# Designing an antibody against a GYF domain-containing protein

The target is a GYF domain-containing protein from Actinomycetota: MDEPARWYHLQGEDQHGPLDLDTMRRLVLHGTVRPDTYVWADGMPDWLPAGEVPAVTPPADLRGRLDHWR

The starting antibody Fv, numbered sequentially along each chain, is: VH: EVQLVESGGGLVQPGGSLRLSCAASGYTYRVNIDNWVRQAPGKGLEWVGMISVHDDETRYNQKFKDRFTISVDKSKNTLYLQMNSLRAEDTAVYYCARLPLLPGAEKKMYWGQGTLVTVSS VL: DIQMTQSPSSLSASVGDRVTITCRASKTIDDDLAWYQQKPGKAPKLLIYSASTLQSGVPSRFSGSGSGTDFTLTISSLQPEDFATYYCQQDTKDTSTFGQGTKVEIK

This is the structural model for those sequences.
Amino acid sequence: MDEPARWYHLQGEDQHGPLDLDTMRRLVLHGTVRPDTYVWADGMPDWLPAGEVPAVTPPADLRGRLDHWR
Amino acid sequence: EVQLVESGGGLVQPGGSLRLSCAASGYTYRVNIDNWVRQAPGKGLEWVGMISVHDDETRYNQKFKDRFTISVDKSKNTLYLQMNSLRAEDTAVYYCARLPLLPGAEKKMYWGQGTLVTVSS
Amino acid sequence: DIQMTQSPSSLSASVGDRVTITCRASKTIDDDLAWYQQKPGKAPKLLIYSASTLQSGVPSRFSGSGSGTDFTLTISSLQPEDFATYYCQQDTKDTSTFGQGTKVEIK
Repeated sequence: MDEPARWYHLQGEDQHGPLDLDTMRRLVLHGTVRPDTYVWADGMPDWLPAGEVPAVTPPADLRGRLDHWR
Repeated sequence: EVQLVESGGGLVQPGGSLRLSCAASGYTYRVNIDNWVRQAPGKGLEWVGMISVHDDETRYNQKFKDRFTISVDKSKNTLYLQMNSLRAEDTAVYYCARLPLLPGAEKKMYWGQGTLVTVSS
Repeated sequence: DIQMTQSPSSLSASVGDRVTITCRASKTIDDDLAWYQQKPGKAPKLLIYSASTLQSGVPSRFSGSGSGTDFTLTISSLQPEDFATYYCQQDTKDTSTFGQGTKVEIK
């Protein structure tokens, strides 16, 4: 099954989205979406921290080089 | 669904302090805006303040900022209102209200039943 | 803070009448406006959010309009169960404020 097409992230009270998955992943790489940033996509029952959502988690080879990730 | 129950109301002297509690039960959403709203007898609704539960940011009606403090204990799923330097005009029913923020769901506000605070000699 | 001025403070109307309640903000609030119904001894009930979006389960005779500073709640055909006090509320990102309320009495 493909990943959901519509994603949101929470910045304070503000919900940002819908965004496609590629855009979400770019926001993760740029530091806008951090491991503790809540994200949500179609089919999720509630928000989750981005660090707990595999679809938006940076590849393992990049995580050690991202200051804002874990 | 979410249920909210306020407690801690009662009779208090002017100048006194009181802490109200709002215990949430049922489904526990991760992202909520929790509010305190009061209503003096025979009067309208007055917003006291709010807390963004997931990031602990608070905002207050400036009328109350120096005397009232909103907090949440996430482990107990309980919202608090600490009221200090109470005055007769603070006599009111105090409501808690929870707004879960979920993009795929309709906006839904959950309310408690209210708890009466009476400030009198 | 943003002040919300409701009018009228009270009104009497007959079943079937069209009822209009207005709310004015002291500064623009775009469409960050909600309407609540409250019956005696009960917590408020959300009717309309974002100025014009009807909460599910709310009868279609209720409608909201306006943006910026001037807002209206309309009941197109008043029913006996609509006897209540109505409040507008602004809920911008900084603070929130209720109007003074409008008591609707049925003749």

All structures and binding effects here are computed predictions, so experiments might show otherwise.

## Trial 1

Heavy D55 grazes target G12, while heavy S52 and light T95 make no lasting contact. Is complex formation predicted to be favoured or disfavoured by heavy S52L and D55T with light T95S?

Favoured, and this becomes the baseline. Heavy L52 now rests against target E13, and heavy L102 gains target W40. Added packing may explain the gain, though no mutation is tested alone.

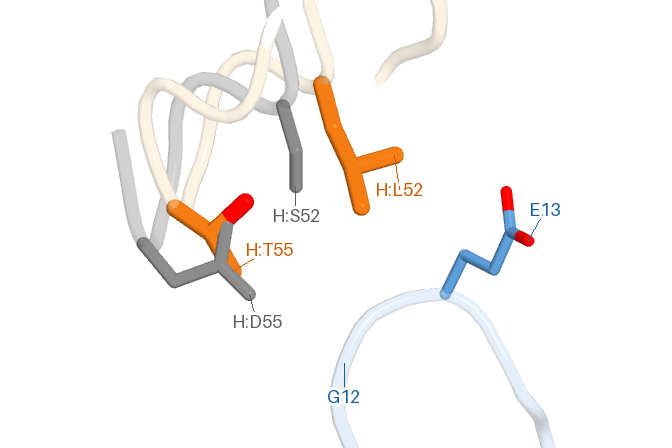
Heavy S52L and D55T near target G12 and E13, with old side chains gray, new ones orange and target residues blue. These views use one predicted model apiece and draw its polar contacts as dashes; only those that persist from model to model count as bonds in the text.

## Trial 2

Heavy R30 lies against target Y38 and D46 and hydrogen-bonds to D46 and W47; heavy R59 forms a salt bridge with target E13. Should we expect heavy R30Y and R59H to boost binding?

No, expect a steep decline. No reliable bound structure emerges, perhaps because two positive charges disappear beside acidic target residues.

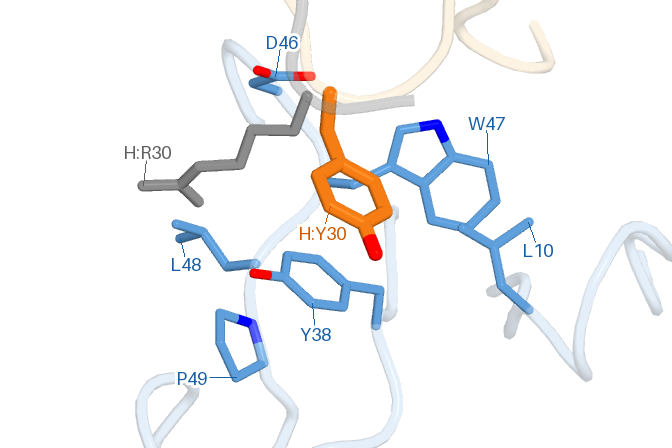
Heavy R30Y near target Y38, D46 and W47.

## Trial 3

Heavy Y29 brushes target D46, which heavy R30 also engages, and heavy L102 touches target W40 and D46. After heavy Y29D, R30H and L102H, how well is the antibody predicted to bind?

Far less well than before. Heavy D29 makes no stable contact, and both histidines only skim the target. Lost packing and added negative charge near target D46 are plausible causes.

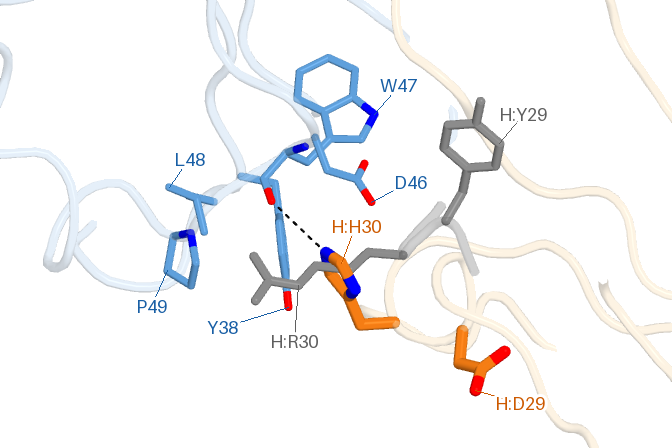
Heavy R30H and Y29D near target Y38, D46 and W47.

## Trial 4

Heavy R30 contacts target Y38, D46 and W47, while heavy G104 grazes target W40. Would heavy R30Y and G104R be expected to raise or lower binding relative to the baseline?

Lower it, most likely. Heavy Y30 retains packing but loses the hydrogen bond to target W47. Heavy R104 pairs with target D42 yet approaches positively charged target R6, and its loop neighbours lose contacts, suggesting a disturbed fit.

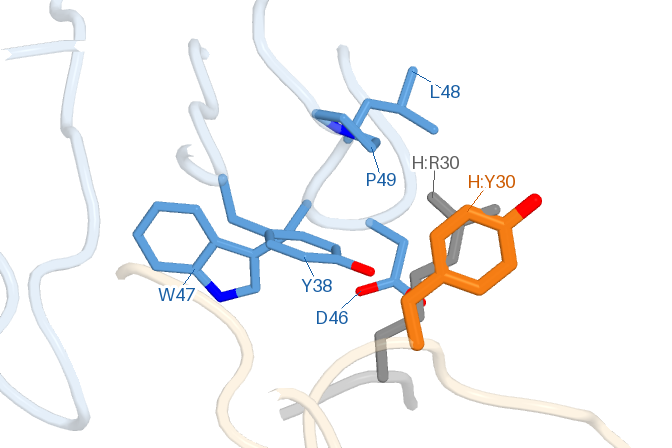
Heavy R30Y near target Y38, D46 and L48.

## Trial 5

Heavy Y29 skims target D46, and heavy L102 leans on target W40 and D46. Is predicted complex formation favoured or disfavoured by heavy Y29N and L102A?

Disfavoured. Heavy N29 sits more closely against target D46, but heavy A102 only brushes target W47. Alanine is probably too short to cover the tryptophan surface.

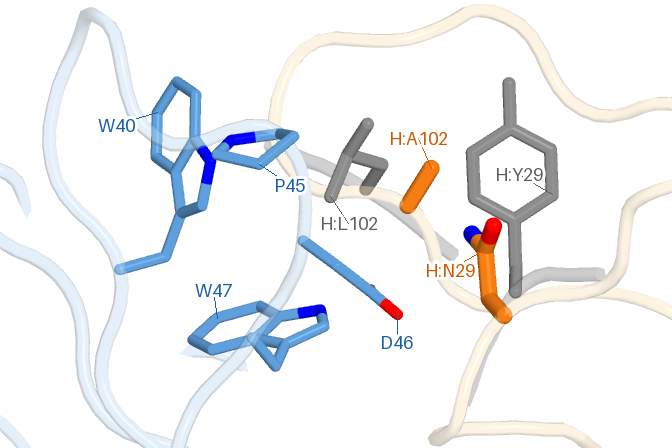
Heavy L102A and Y29N near target W40, D46 and W47.

## Trial 6

Heavy L52 touches target E13, heavy T55 grazes target G12, and heavy L102 meets target W40 and D46. Should we expect heavy L52I, T55D and L102F to boost binding?

No, expect a large decline. The antibody cannot be placed with confidence. Altered branching or a bulky ring might spoil the fit, but the cause is unresolved.

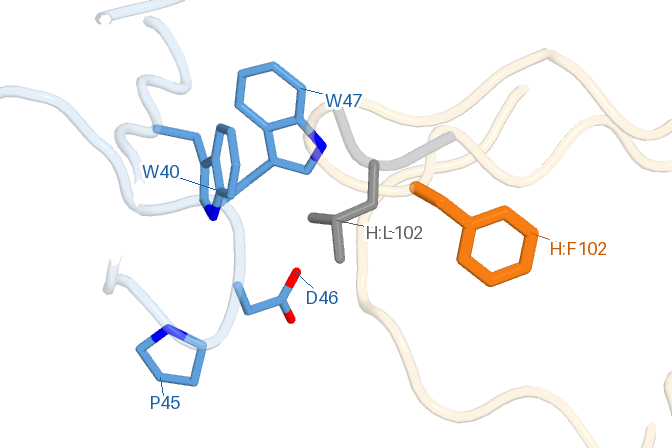
Heavy L102F near target W40, D46 and W47.

## Trial 7

Heavy P103 nestles among target Y8, Q15, W40 and W47, and light K93 forms a salt bridge with target D14. After heavy P103R and light K93N, how well is the antibody expected to bind?

Probably less well than before. Heavy R103 keeps the aromatic contacts and hydrogen-bonds to target Y8, but light N93 loses the salt bridge. Losing either that pairing or proline's rigidity could be responsible.

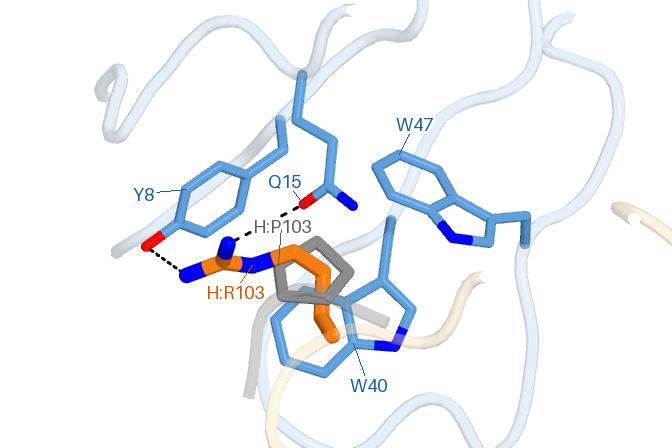
Heavy P103R near target Y8, W40 and W47.

## Trial 8

Heavy R30 engages target Y38, D46 and W47, and heavy R59 pairs with target E13. Would heavy R30F and R59N be expected to raise or lower binding?

Lower it sharply, most likely. Heavy F30 touches target Y38 and W47 but loses the hydrogen bond to W47. The salt bridge disappears and heavy E57 approaches target E13, so attraction may give way to repulsion.

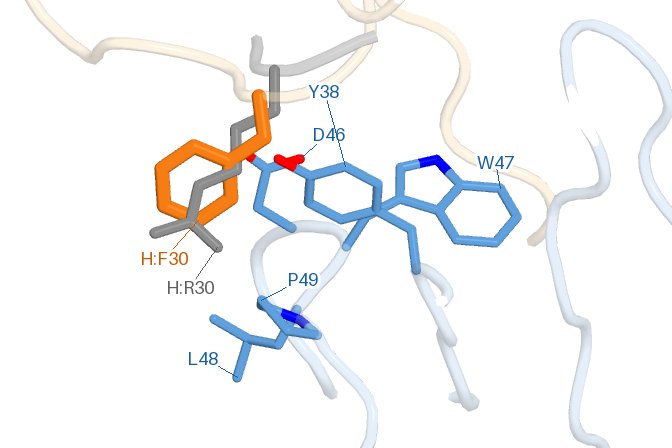
Heavy R30F near target Y38, D46 and W47.

## Trial 9

Heavy Y29 brushes target D46, heavy L52 meets target E13, and heavy P103 fits the target's aromatic cluster of Y8, W40 and W47. Do heavy Y29N, L52M and P103N favour or disfavour modelled complex formation?

They strongly disfavour it, leaving no dependable binding arrangement. Polar, more flexible asparagine may be a poor substitute for proline against those rings.

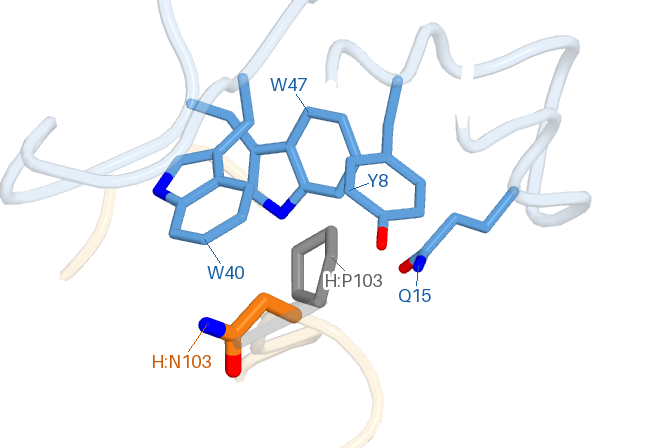
Heavy P103N near target Y8, W40 and W47.

## Trial 10

Heavy L52 touches target E13, and the backbone of heavy L101 hydrogen-bonds to target W47. Should we expect heavy L52E and L101H to boost binding?

No, expect a decline. Heavy H101 adds hydrogen bonds to target Q15, but heavy E52 puts negative charge beside target E13, and heavy L102 loses target W40. These costs may outweigh the new bonds.

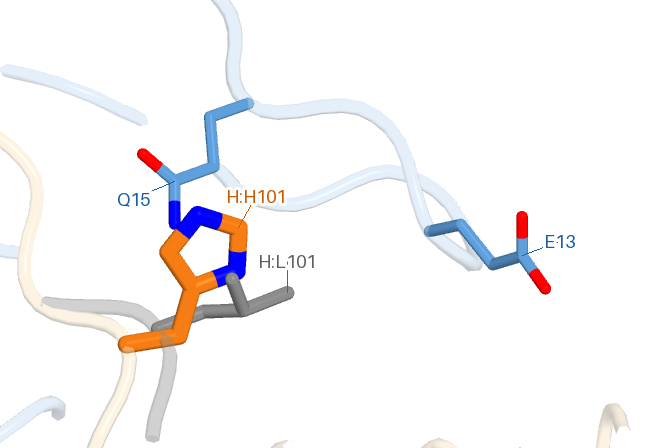
Heavy L101H near target E13 and Q15.

## Trial 11

Heavy R59 pairs with target E13, and heavy P103 sits against the target's aromatic cluster. After heavy R59K and P103Y, how well is the antibody predicted to bind?

Much less well, and its placement becomes uncertain. Lysine preserves the charge, so its shorter reach or tyrosine's bulk is a likelier explanation.

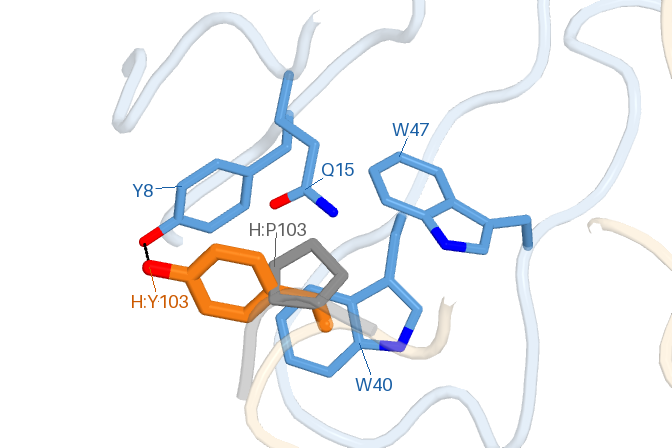
Heavy P103Y near target Y8, W40 and W47.

## Trial 12

Heavy V31 touches target L10, Y38 and W47, and heavy L101 and P103 also engage that tryptophan. Would heavy V31S, L101F and P103D be expected to raise or lower binding?

Lower it greatly, most likely. No convincing complex is modelled. Serine and aspartate may be costly to strip of water against this largely nonpolar surface.

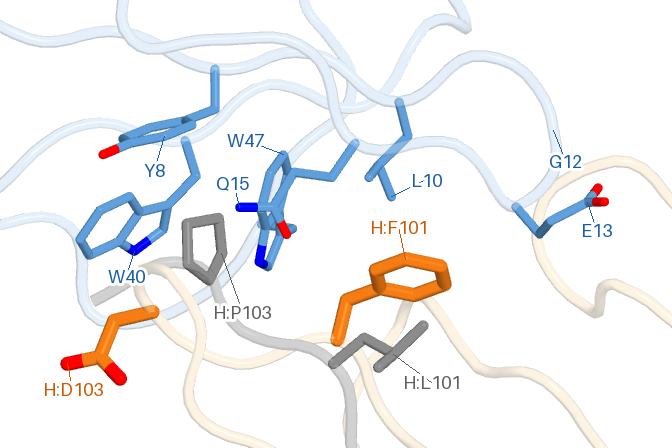
Heavy P103D and L101F near target Y8, Q15, W40 and W47.

## Trial 13

Heavy V31 touches target L10, Y38 and W47, while heavy E106 makes no lasting contact. Is predicted complex formation favoured or disfavoured by heavy V31A and E106R?

Favoured, and both join the baseline. Heavy A31 retains only target Y38, heavy L52 gains target G12, and heavy E57 nears target E13. These contacts do not clearly explain the gain; the charge reversal may suit the acidic target at a distance.

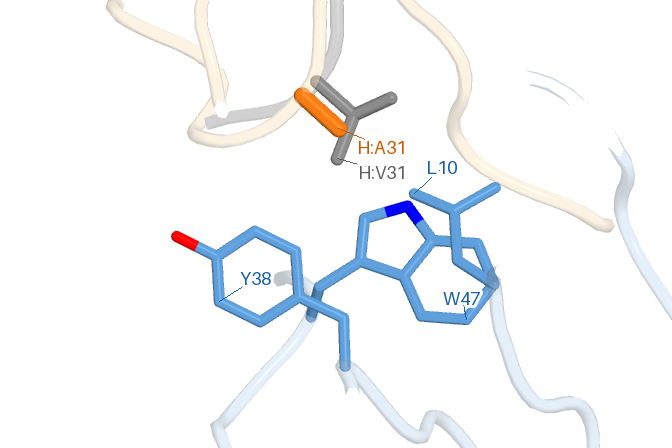
Heavy V31A near target L10, Y38 and W47.

## Trial 14

Heavy R30 rests on target Y38 and D46, and heavy P103 on target Y8, W40 and W47. Should we expect heavy R30H and P103F to boost binding?

No, expect a steep decline. Heavy H30 adds hydrogen bonds, but heavy F103 misses target W47 and heavy L52 loses target E13. The bonds apparently cannot make up for losing arginine's charge or proline's shape.

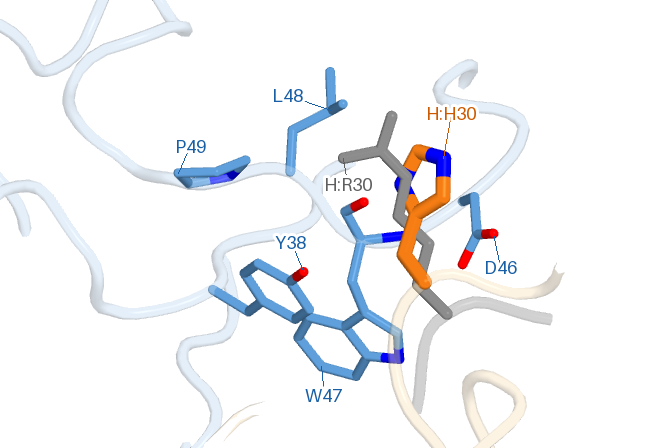
Heavy R30H near target Y38, D46 and W47.

## Trial 15

Neither heavy A105 nor heavy M109 consistently touches the target. After heavy A105L and M109Q, how well is the antibody expected to bind?

Probably better than before, and both enter the baseline. Neither new residue makes stable contact, but heavy Y27 hydrogen-bonds to target D46 and heavy L101 reaches target L10. The effect may be indirect, through loop shape.

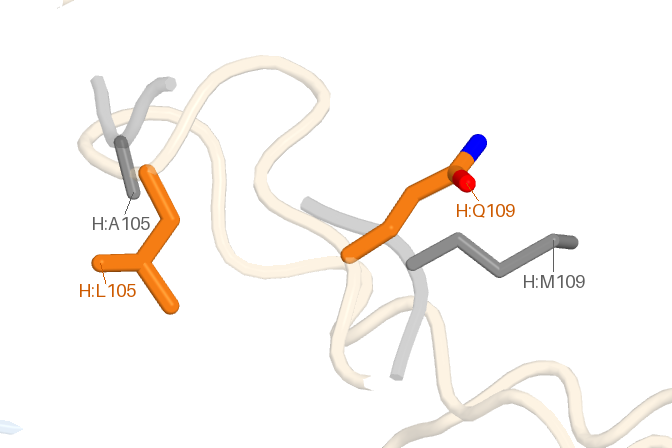
Heavy A105L and M109Q, with no target residue close enough to draw.

## Trial 16

Heavy Y29 skims target P45 and D46, and heavy A31 abuts target Y38. Would heavy Y29F and A31Y be expected to raise or lower binding relative to the baseline?

Lower it sharply, most likely. No trustworthy complex results, perhaps because tyrosine overfills a space that accommodates alanine or valine.

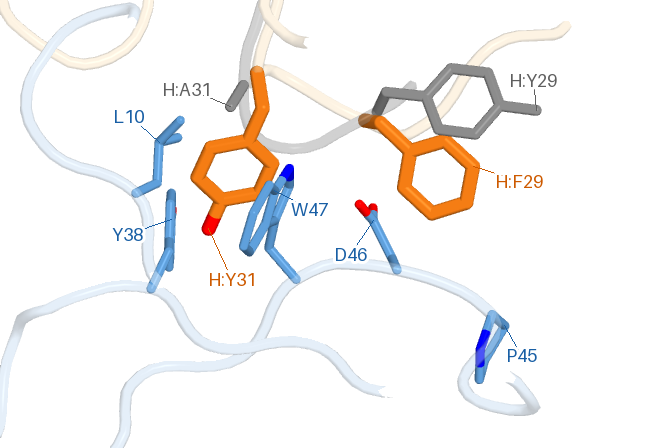
Heavy A31Y and Y29F, laid onto the earlier design's pose, near target L10, Y38 and D46.

## Trial 17

Heavy L102 lies against target W40, D46 and W47, and heavy G104 grazes target W40. Is predicted complex formation favoured or disfavoured by heavy L102R and G104I?

Disfavoured. Heavy I104 settles against target Y8 and W40, but heavy R102 only brushes target Q15 and W47, and heavy Y27 loses target D46. The new packing probably fails to replace leucine's.

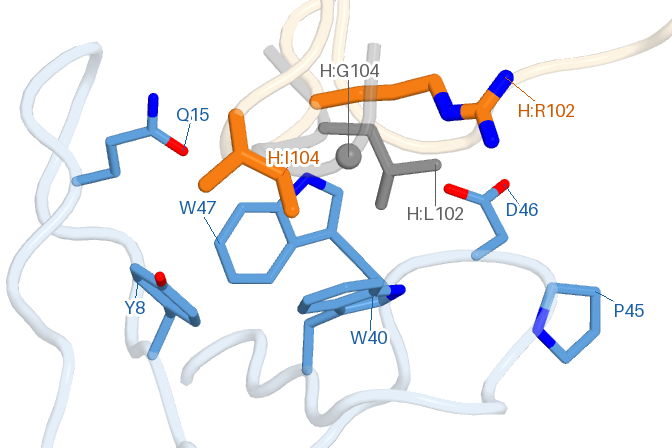
Heavy L102R and G104I near target Y8, W40 and W47.

## What this target wants from a binder

The best design comes from trial 15 and carries heavy V31A, S52L, D55T, A105L, E106R and M109Q with light T95S. It is predicted to bind far better than the start, with moderate confidence in its interface.

Its sequence is: VH: EVQLVESGGGLVQPGGSLRLSCAASGYTYRANIDNWVRQAPGKGLEWVGMILVHTDETRYNQKFKDRFTISVDKSKNTLYLQMNSLRAEDTAVYYCARLPLLPGLRKKQYWGQGTLVTVSS VL: DIQMTQSPSSLSASVGDRVTITCRASKTIDDDLAWYQQKPGKAPKLLIYSASTLQSGVPSRFSGSGSGTDFTLTISSLQPEDFATYYCQQDTKDSSTFGQGTKVEIK

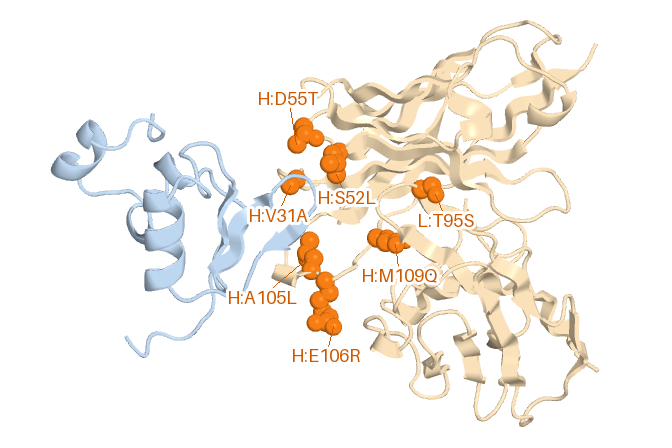
The final complex, with the target pale blue, the binder pale orange and side chains that differ from the start as orange spheres.

The predictions favour compact nonpolar side chains against the target's aromatic residues: heavy P103 at target Y8, W40 and W47, heavy L102 at both tryptophans, and a small residue at heavy position 31 beside target Y38. Heavy L52 adds packing at target G12 and E13.

They also favour positive charge near the target's acids: heavy R30 at D46, heavy R59 at E13 and light K93 at D14. Hydrogen bonds link heavy Y27 to target D46, heavy H54 to target G12, and the heavy L101 backbone to target Q15 and W47.

The predictions argue against replacing heavy R30, R59, L102 or P103, adding bulk at heavy position 31, or putting an acid at heavy position 52. Because every trial combines mutations, these preferences remain inferences.